# Reshaping a nanobody interface against LolB

The target is the outer-membrane lipoprotein LolB of Moraxella lincolnii: MALSAVLSASWLVGCQSTPNTTASNMPAQTVSDIKASEIKASEITASDMTPLTPIKPDKFALLGKIGMVNTSNNQAGSAFYAWGQEQDRFTIELQGALGLGLTTITYNGSTAMLKNARIGTMTAPTPEALLLQATNWQAPISHLPYWLSGSPAPSDTTQHQDEHGRLTQAVNGEWTAHFTYPNDVKHHHDTRLDGYPYALPNQITATHANGSKLTMSIRHQ

The starting binder is a 118-residue nanobody: QVQLVESGGGLVQPGGSLRLSCVASGFTFRIYTMNWFRQAPGKEREFVAGVSGGFGNTYYADSVKGRFTVSRDDAKNTVYLQMNSLKPEDTGVYYCKREDMPSGDDLWGQGTQVTVSS

A model of the two together, with the target as the first chain:
């Protein structure tokens, strides 16, 4: 209840206005290369032959914006987030919720804790249980360290890849995650985690079968 | 091995300045909130300032607002406390602390002495 109030309070009015469908998502391509459905089919076939192995980076730090729509209680909201991960431990900071200030969520591998100056402190055995207790919302928190890093999570049942072998969709239970990557096909050296094998998305969207939705923009630090 | 090592303390006159440093090792520094506490003789440790690992938000005790600035350099695993306009009541041992996680132990440095006297 208290966390959902943080995320739902008038956020629809001040919700993210940045179009996720920016026209520049795909750079202008030469007209000569657009038409061949046979080229398209061959690229898809070649790139999707081997499923990716779940691999989570040992440590990472992210900044971005998270948007949520919870159809169970008709609440929606957004916040800026900072996510720091060390193996199974993490700290997430959320801010931008009207009137509530900073919310911190921590997990040490066995206990999750939420702190907020207005709400106080809540604990639970897992991040999922904490979120359910605080907001009455089920979300796939344990999968996010994988998905935010462009990896399938353990026990994802379906994967799709693009022509470059990058994960574009993963399914786990009633959740489907979609992955968006920068349009710069020539990689610069400064956007990858050292030694990490997968391309890093700049956005994920996880959609539940009931229509609930979680969207996270991703900027690696 | 996990540790915090403070430095930069000393003796200064009222109105003077000092800069404390705390170097962390053995853990992923950037994900933790780092705090400064101080303890005057015969008193309990009290919070002075802190800086979060995510957004870098800063927090200050009312008694030091406007005079002290906390900052961090994640590339050097170091948190700093710039202390300006020092007063005799700022005298004490200054400790660096890594913020607790739900079942983790407190991690404190050994402290550095700051003495403000004429």
């Amino acid at each position: 209840m208290a966390l959902s109030a943080v995320l739902s309070a008038s956020w629809l009015v001040g919700c993210q206005s940045t179009p996720n469908t920016t026209a520049s998502n795909m750079p202008a391509q030469t007209v000569s290369d657009i038409k061949a459905s046979e080229i398209k089919a061959s690229e898809i076939t070649a790139s999707d032959m081997t499923p990716l192995t779940p691999i989570k980076p040992d440590k990472f730090a992210l900044l971005g914006k998270i948007g949520m729509v919870n159809t169970s209680n008709n609440q929606a909201g957004s916040a800026f987030y900072a996510w720091g991960q060390e193996q199974d431990r993490f700290t997430i900071e959320l801010q931008g919720a009207l009137g509530l200030g900073l919310t911190t969520i921590t997990y040490n591998g066995s206990t999750a804790m939420l702190k907020n100056a207005r709400i106080g402190t809540m604990t639970a055995p897992t991040p999922e249980a904490l979120l359910l207790q605080a907001t009455n919302w089920q979300a796939p928190i344990s999968h996010l360290p994988y998905w935010l890093s462009g990896s399938p999570a353990p026990s994802d049942t379906t994967q799709h890849q693009d022509e470059h072998g990058r994960l574009t969709q993963a399914v786990n239970g009633e959740w489907t995650a979609h992955f968006t990557y920068p349009n710069d096909v020539k990689h610069h050296h400064d956007t990858r985690l050292d030694g990490y094998p997968y391309a890093l998305p700049n956005q994920i969207t996880a959609t539940h079968a009931n229509g609930s939705k979680l969207t996270m923009s991703i900027r690696h630090q | 091995q996990v540790q915090l090592v403070e430095s930069g303390g000393g003796l200064v006159q009222p109105g003077g300045s000092l800069r404390l440093s705390c170097v962390a090792s053995g853990f992923t520094f950037r994900i933790y909130t780092m705090n400064w506490f101080r303890q005057a003789p015969g008193k309990e440790r009290e919070f002075v300032a802190g800086v979060s690992g995510g957004f870098g938000n800063t927090y200050y005790a009312d008694s030091v607002k406007g005079r002290f600035t906390v900052s961090r350099d994640d590339a050097k695993n170091t948190v700093y406390l710039q202390m300006n306009s020092l007063k005799p009541e700022d005298t004490g041992v200054y400790y660096c602390k890594r913020e607790d996680m739900p079942s983790g132990d407190d991690l404190w440095g050994q402290g550095t002495q700051v003495t403000v006297s004429s």

All structures and binding effects here are computed, not measured, and may be mistaken. Numbering runs sequentially along each chain, without an antibody scheme.

The site lies mostly on LolB's β-strands. The nanobody's first binding loop, CDR1, meets target Lys59, Ala61 and the stretch from Gly84 to Thr91. CDR2 lies by target Phe80 to Ala82, Glu93 and Gln95, while CDR3 reaches target Arg89, Asn108 and their neighbours.

Each step alters the working design, the best so far, and is compared with it. Changed residues always belong to the binder, and the partners they contact belong to LolB.

## Step 1: Ile31 to Arg, Tyr32 to Phe

In CDR1, Ile31 rests against target Gly84, Gln85 and Glu86, and Tyr32 hydrogen-bonds to Arg89. The variant comes out far behind in the prediction, with no reliable placement on LolB. Adding positive charge near target Arg89 and removing the hydroxyl that bonds to it could both hurt.

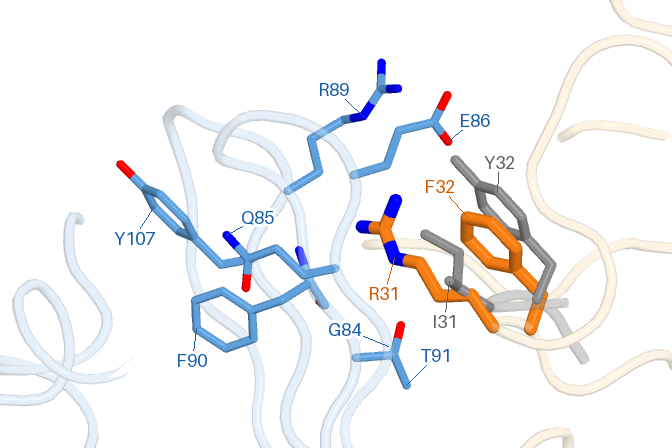
Ile31 to Arg and Tyr32 to Phe near target Glu86 and Arg89, with old side chains gray, new ones orange and target residues blue. The close-ups each come from a single predicted structure, whose polar contacts are dashed; the discussion ignores those that don't recur across predictions.

## Step 2: Thr28 to Leu, Tyr59 to Arg, Asp100 to Tyr, Gly104 to Pro

Thr28 in CDR1 touches target Lys59 and hydrogen-bonds to Glu86. Tyr59 grazes target Leu102, while Asp100 and Gly104 in CDR3 have no lasting partners.

This is a better predicted binder and becomes the working design. Leu28 lies against target Lys59 and Phe60. Tyr100 meets Arg89, Tyr107 and Asn108 and hydrogen-bonds to the backbone of Phe90 and Tyr107. Binder Asp105 gains a salt bridge to Arg89, though Glu99 loses one to Lys115. Arg59 and Pro104 make no consistent contact. The added packing probably helps, but no single change can be credited.

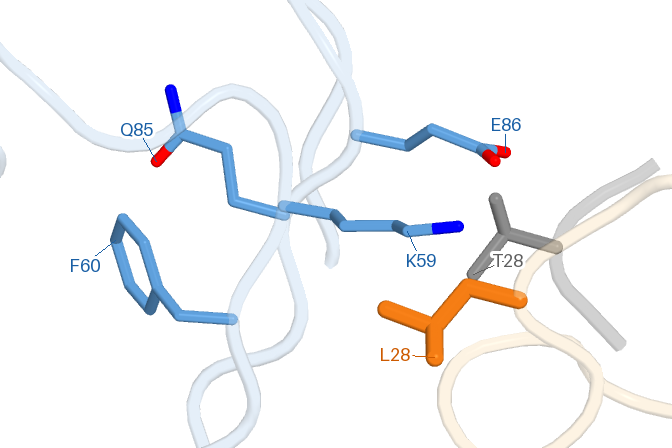
Thr28 to Leu beside target Lys59, Phe60 and Glu86.

## Step 3: Ile31 to His, Ser52 to Tyr, Phe55 to Arg, Asn57 to Gln

Ile31 covers target Gly84 to Glu86. In CDR2, Ser52 hydrogen-bonds to Glu93, Phe55 spans Phe80 to Ala82 and Glu93 to Gln95, and Asn57 skims the surface. The result is a far poorer predicted binder whose position is uncertain. Arginine may suit the phenylalanine's partly nonpolar bed badly.

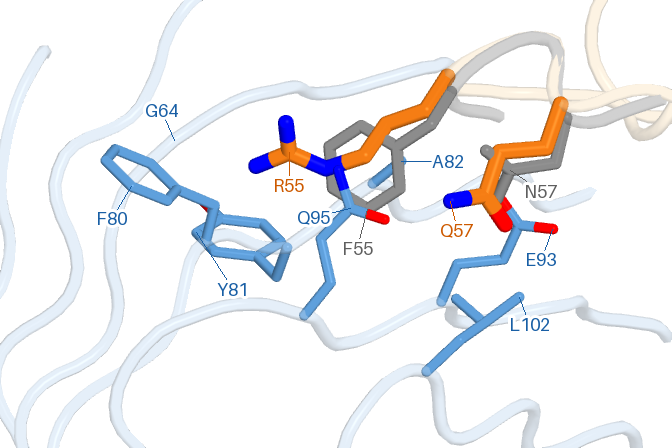
Phe55 to Arg and Asn57 to Gln, overlaid on the earlier pose near target Phe80 and Gln95.

## Step 4: Gly54 to Asn, Tyr100 to Trp

Gly54 brushes target Ala82 and Glu93, and Tyr100 bonds to LolB's backbone. The pair comes out behind in the prediction. Asn54 gains contact with Leu63 and Ala82. Trp100 lies against Arg89, Phe90 and Thr91 without tyrosine's hydrogen bonds, and binder Ser52 loses its bond to Glu93. These losses may outweigh the new packing.

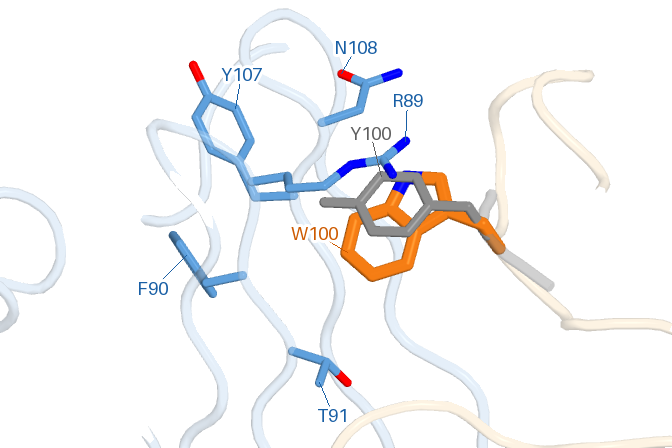
Tyr100 to Trp among target Arg89, Phe90 and Tyr107.

## Step 5: Tyr32 to Val, Asn57 to Leu, Asp105 to Ser

Tyr32 now hydrogen-bonds to target Glu86, Asn57 lightly touches Gln95 and its surroundings, and Asp105 pairs with Arg89. The prediction puts this variant far behind and yields no dependable complex. Removing a hydrogen bond and a salt bridge together is a plausible cause.

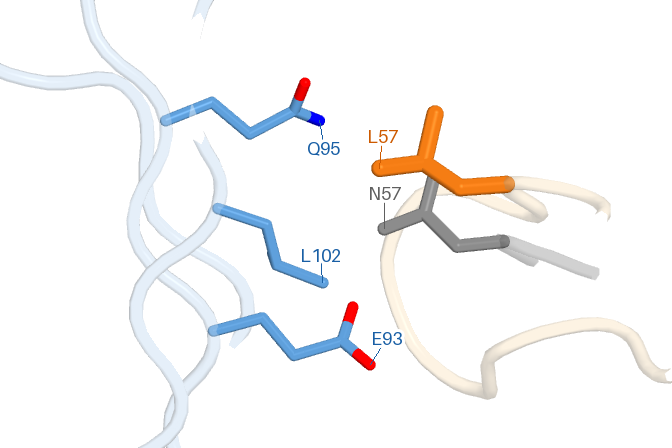
Asn57 to Leu near target Glu93, Gln95 and Leu102.

## Step 6: Leu28 to Asp, Ile31 to Leu, Tyr100 to Gln

Leu28 contacts target Lys59 and Phe60, Ile31 covers Gly84 to Glu86, and Tyr100 sits between Arg89 and Asn108. A far poorer predicted binder results, with no settled orientation. Aspartate may be repelled by target Glu86, and glutamine lacks tyrosine's broad packing face.

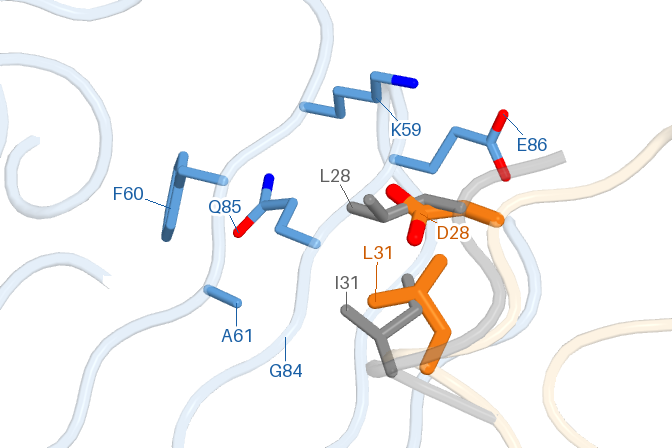
Ile31 to Leu and Leu28 to Asp near target Lys59, Gly84 and Glu86.

## Step 7: Phe55 to Trp, Ser103 to Thr, Asp105 to Leu

Phe55 lies across target Ala82 and its neighbours, Ser103 grazes Asn108, and Asp105 forms the Arg89 salt bridge. This combination falls far behind in the prediction and cannot be placed reliably. Tryptophan may be too bulky, and leucine cannot pair with a charge.

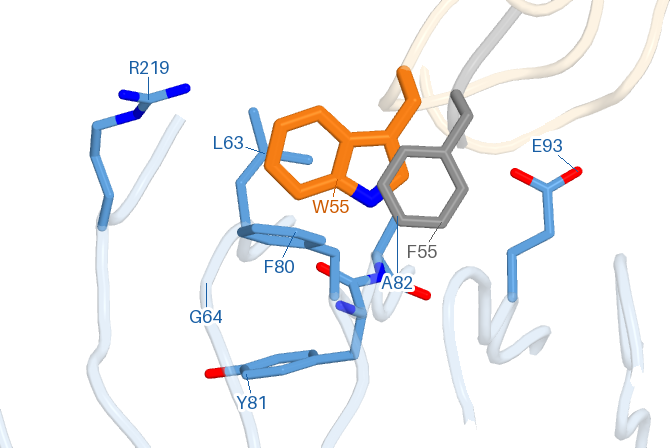
Phe55 to Trp near target Leu63, Phe80 and Ala82.

## Step 8: Leu28 to Arg, Ile31 to Leu, Phe55 to Tyr

Leu28 rests by target Lys59, Ile31 by Gly84, and Phe55 by Phe80 to Ala82. The variant is a far poorer predicted binder, and its contacts remain uncertain. Arginine brings positive charge toward target Lys59, while tyrosine's hydroxyl may lack room or a partner.

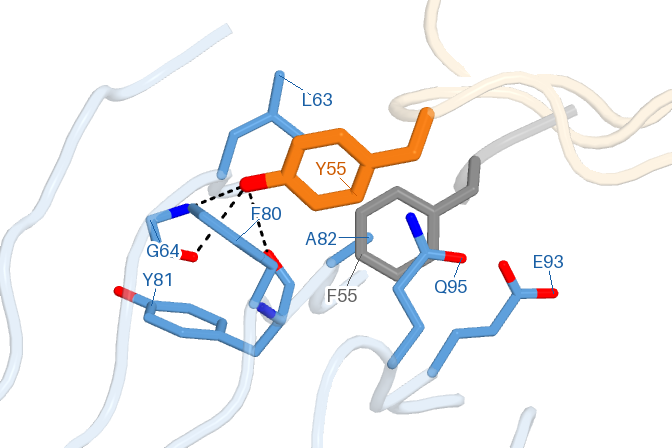
Phe55 to Tyr near target Leu63, Phe80 and Gln95.

## Step 9: Leu28 to Thr, Ile31 to Leu

Leu28 leans on target Lys59 and Phe60, with Ile31 nearby on Gly84 to Glu86. These CDR1 changes come out behind in the prediction. Thr28 hydrogen-bonds to Glu86 but leaves Lys59 and Phe60, while Leu31 reaches Phe90 and Thr91. The smaller side chain at 28 may be the cost.

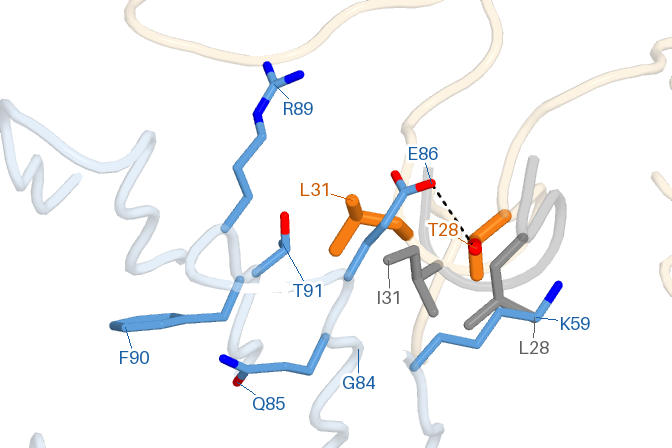
Ile31 to Leu and Leu28 to Thr near target Lys59, Glu86 and Phe90.

## Step 10: Leu28 to Tyr, Arg59 to Tyr

Leu28 touches target Lys59 and Phe60 and bonds through its backbone to Glu86. Binder Arg59 has no regular partner.

The variant comes out far ahead in the prediction and becomes the working design. Tyr28 spreads across target Lys59, Phe60, Gln85 and Glu86, whereas the restored Tyr59 only brushes Leu102. Binder Ile31 regains a backbone bond to Thr91, and Phe55 again reaches Leu63. The ring at 28 seems the likelier contributor, since it can cover both target strands, but it is not tested alone.

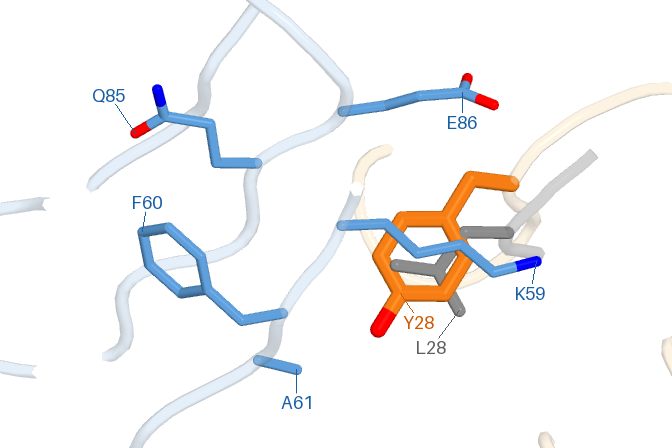
Leu28 to Tyr among target Lys59, Phe60, Gln85 and Glu86.

## Step 11: Ile31 to Leu, Ser52 to Thr, Met101 to Gln

Ile31 contacts target Gly84, Gln85 and Arg89. Ser52 hydrogen-bonds to Glu93, and the backbone of Met101 to Thr106.

Together these changes give a better predicted binder, the new working design. Leu31 trades Gln85 for Phe90 and Thr91. Thr52 and Gln101 preserve their predecessors' bonds, and binder Gly54 adds a backbone bond to Glu93. Closer fit along the strand may explain the gain. Leu31 also appears in earlier losing variants, so a change should not be judged by one combination.

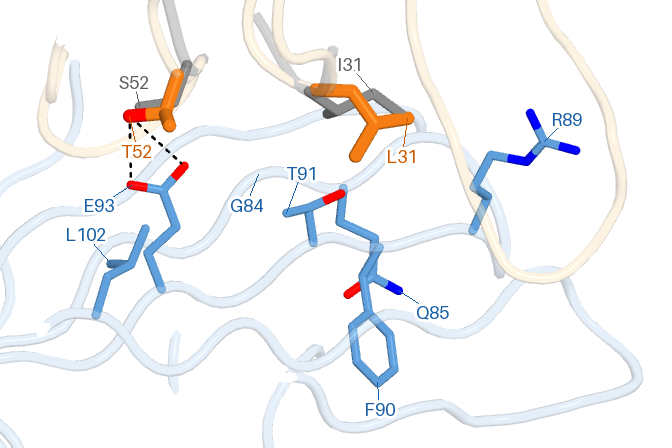
Ile31 to Leu and Ser52 to Thr near target Phe90, Thr91 and Glu93.

## Step 12: Tyr28 to Leu, Arg30 to Lys, Leu31 to Phe, Phe55 to Met

Tyr28 covers its patch and bonds to the backbone of target Ala61. Arg30 touches Ala61 and Gln221, Leu31 sits by Gly84, and Phe55 spans Leu63 to Gln95. In the prediction the variant lands far behind, without a trustworthy pose. It gives up two well-packed rings and may crowd position 31.

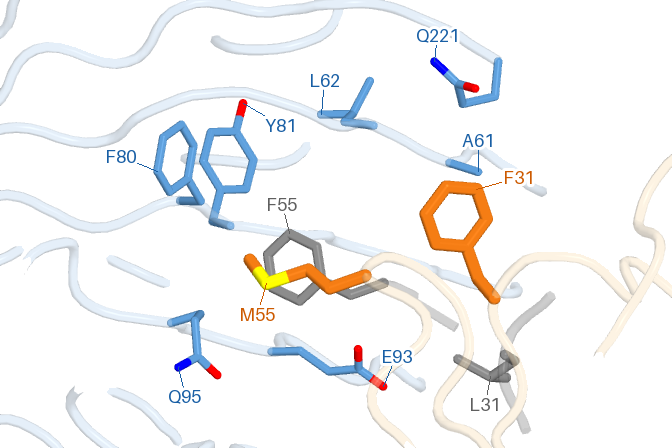
Phe55 to Met and Leu31 to Phe, with target Ala61, Phe80 and Glu93.

## Step 13: Leu31 to Asn, Phe55 to Lys, Asn57 to Gln

Leu31 nestles against target Gly84 and Phe90, Phe55 against Leu63 and Phe80, and Asn57 hydrogen-bonds to Gln95. This is a far poorer predicted binder, with no clear docking position. Polar replacements probably sacrifice hydrophobic packing in both loops.

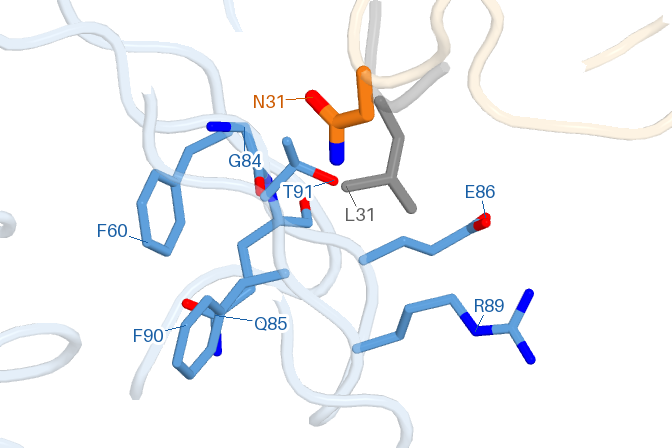
Leu31 to Asn, overlaid on the earlier pose near target Gly84, Phe90 and Thr91.

## Step 14: Thr52 to Glu, Gly53 to Asn, Tyr100 to His

Thr52 bonds to target Glu93, which Gly53 just touches, and Tyr100 bonds to the backbone of Phe90 and Tyr107. The prediction leaves this variant far behind. Glu52 places a negative charge beside Glu93, Asn53 makes only glancing contact, and His100 has no lasting partner. Repulsion and the lost CDR3 anchor probably both contribute.

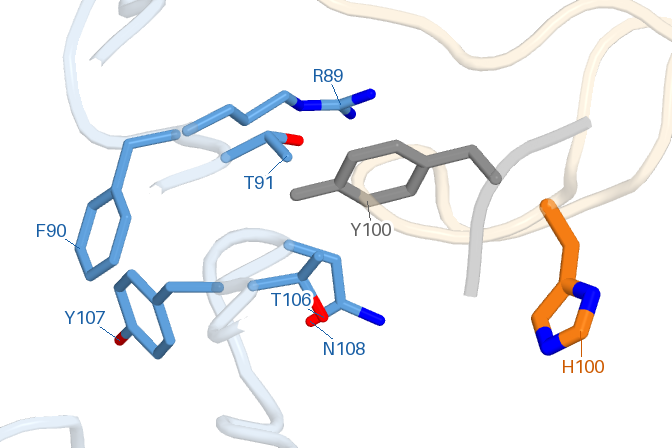
Tyr100 to His near target Arg89, Phe90 and Tyr107.

## Step 15: Thr52 to Val, Phe55 to Ile, Asp105 to Gly

Thr52 hydrogen-bonds to target Glu93, Phe55 packs beside it, and Asp105 pairs with Arg89. The outcome is a far poorer predicted binder with an unresolved placement. Valine mimics threonine's shape without its hydroxyl, and the other changes remove a ring and a charge. Any of these could matter.

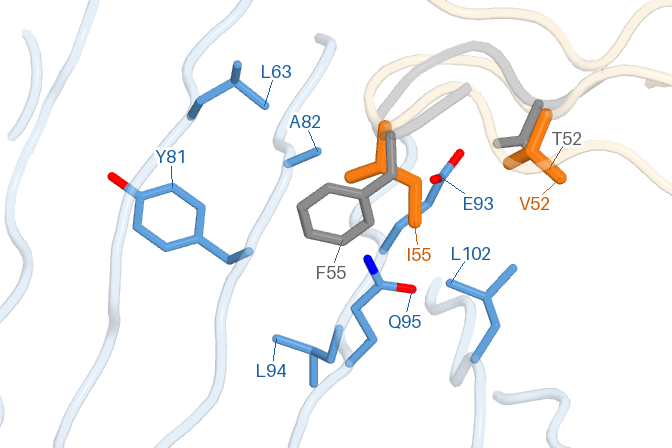
Phe55 to Ile and Thr52 to Val, overlaid on the earlier pose near target Ala82 and Glu93.

## Step 16: Tyr28 to Lys, Tyr32 to His

Tyr28 bridges target Lys59 and Glu86, while Tyr32 hydrogen-bonds to Arg89. Replacing both comes out far behind in the prediction, and no convincing complex forms. Lysine may be repelled by target Lys59, and histidine may be too short to reach Arg89.

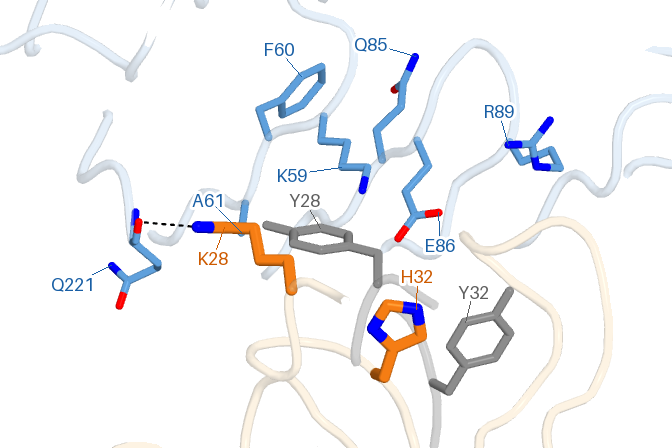
Tyr28 to Lys and Tyr32 to His near target Lys59, Glu86 and Arg89.

## Step 17: Tyr32 to Glu, Asn57 to Phe

Tyr32 hydrogen-bonds to target Arg89, and Asn57 to Gln95. The pair makes a far poorer predicted binder. Glu32 forms a salt bridge with Arg89 and Phe57 meets Leu102, but binder Tyr28 and Arg30 lose their contacts with Ala61, and Phe55 leaves Leu63. The new contacts may pull the nanobody away from that strand.

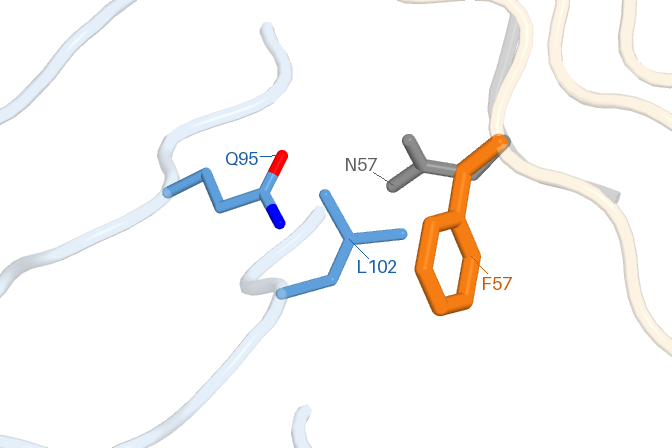
Asn57 to Phe beside target Gln95 and Leu102.

## Step 18: Leu31 to Ile, Asn57 to Ser, Tyr100 to Asp, Gln101 to Gly

Leu31 reaches target Phe90 and Thr91, Asn57 bonds to Gln95, Tyr100 to the backbone of Phe90 and Tyr107, and Gln101 to Thr106. The variant comes out behind in the prediction. Ile31 shifts toward Gln85 and Glu86, and Ser57 and Gly101 keep only faint contacts. Asp100 and binder Glu99 gain salt bridges to Arg89 and Lys115, which apparently cannot repay the lost packing and hydrogen bonds.

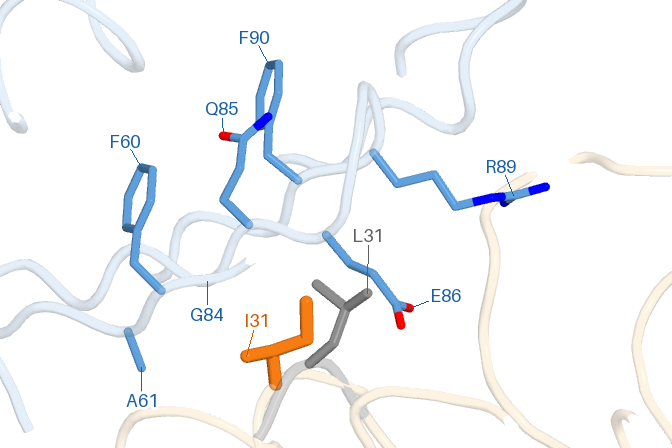
Leu31 to Ile near target Gly84, Glu86 and Phe90.

## The final design

The best design overall is the one from step 11: QVQLVESGGGLVQPGGSLRLSCVASGFYFRLYTMNWFRQAPGKEREFVAGVTGGFGNTYYADSVKGRFTVSRDDAKNTVYLQMNSLKPEDTGVYYCKREYQPSPDDLWGQGTQVTVSS

It carries Thr28 to Tyr, Ile31 to Leu, Ser52 to Thr, Asp100 to Tyr, Met101 to Gln and Gly104 to Pro. It is a far better predicted binder than the start, with a confidently modelled interface.

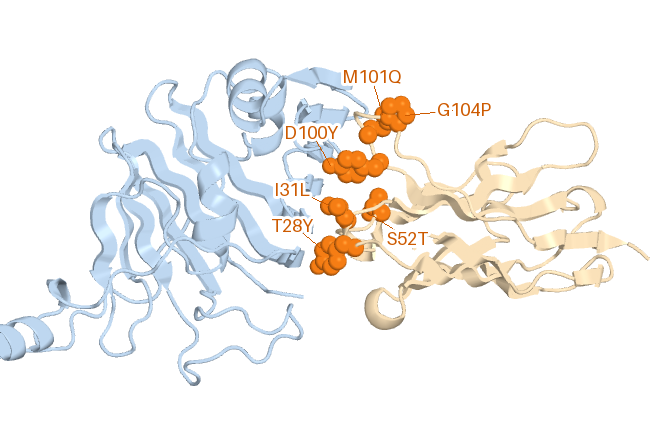
The final complex, with LolB pale blue, the nanobody pale orange and side chains that differ from the start as orange spheres.

## What LolB wants from a binder

The predictions favor three aromatic anchors, one per loop. Binder Tyr28 covers target Lys59, Phe60, Gln85 and Glu86. Phe55 lies across Leu63, Phe80 to Ala82 and Glu93 to Gln95. Tyr100 packs against Arg89 and Asn108 while hydrogen-bonding to the target's backbone.

Around them, the predictions favor a medium aliphatic side chain such as leucine at binder position 31, and a small hydroxyl-bearing one at 52 for target Glu93. Binder Asn57 supplies a partner for Gln95, and Tyr32 and Asp105 engage Arg89.

They disfavor charge at binder positions 28 and 31, an acid facing target Glu93, and trading a well-packed ring for a salt bridge. Every variant that replaces Phe55, even with another aromatic, falls far behind. Because changes always come in groups, these preferences for individual positions remain inferences.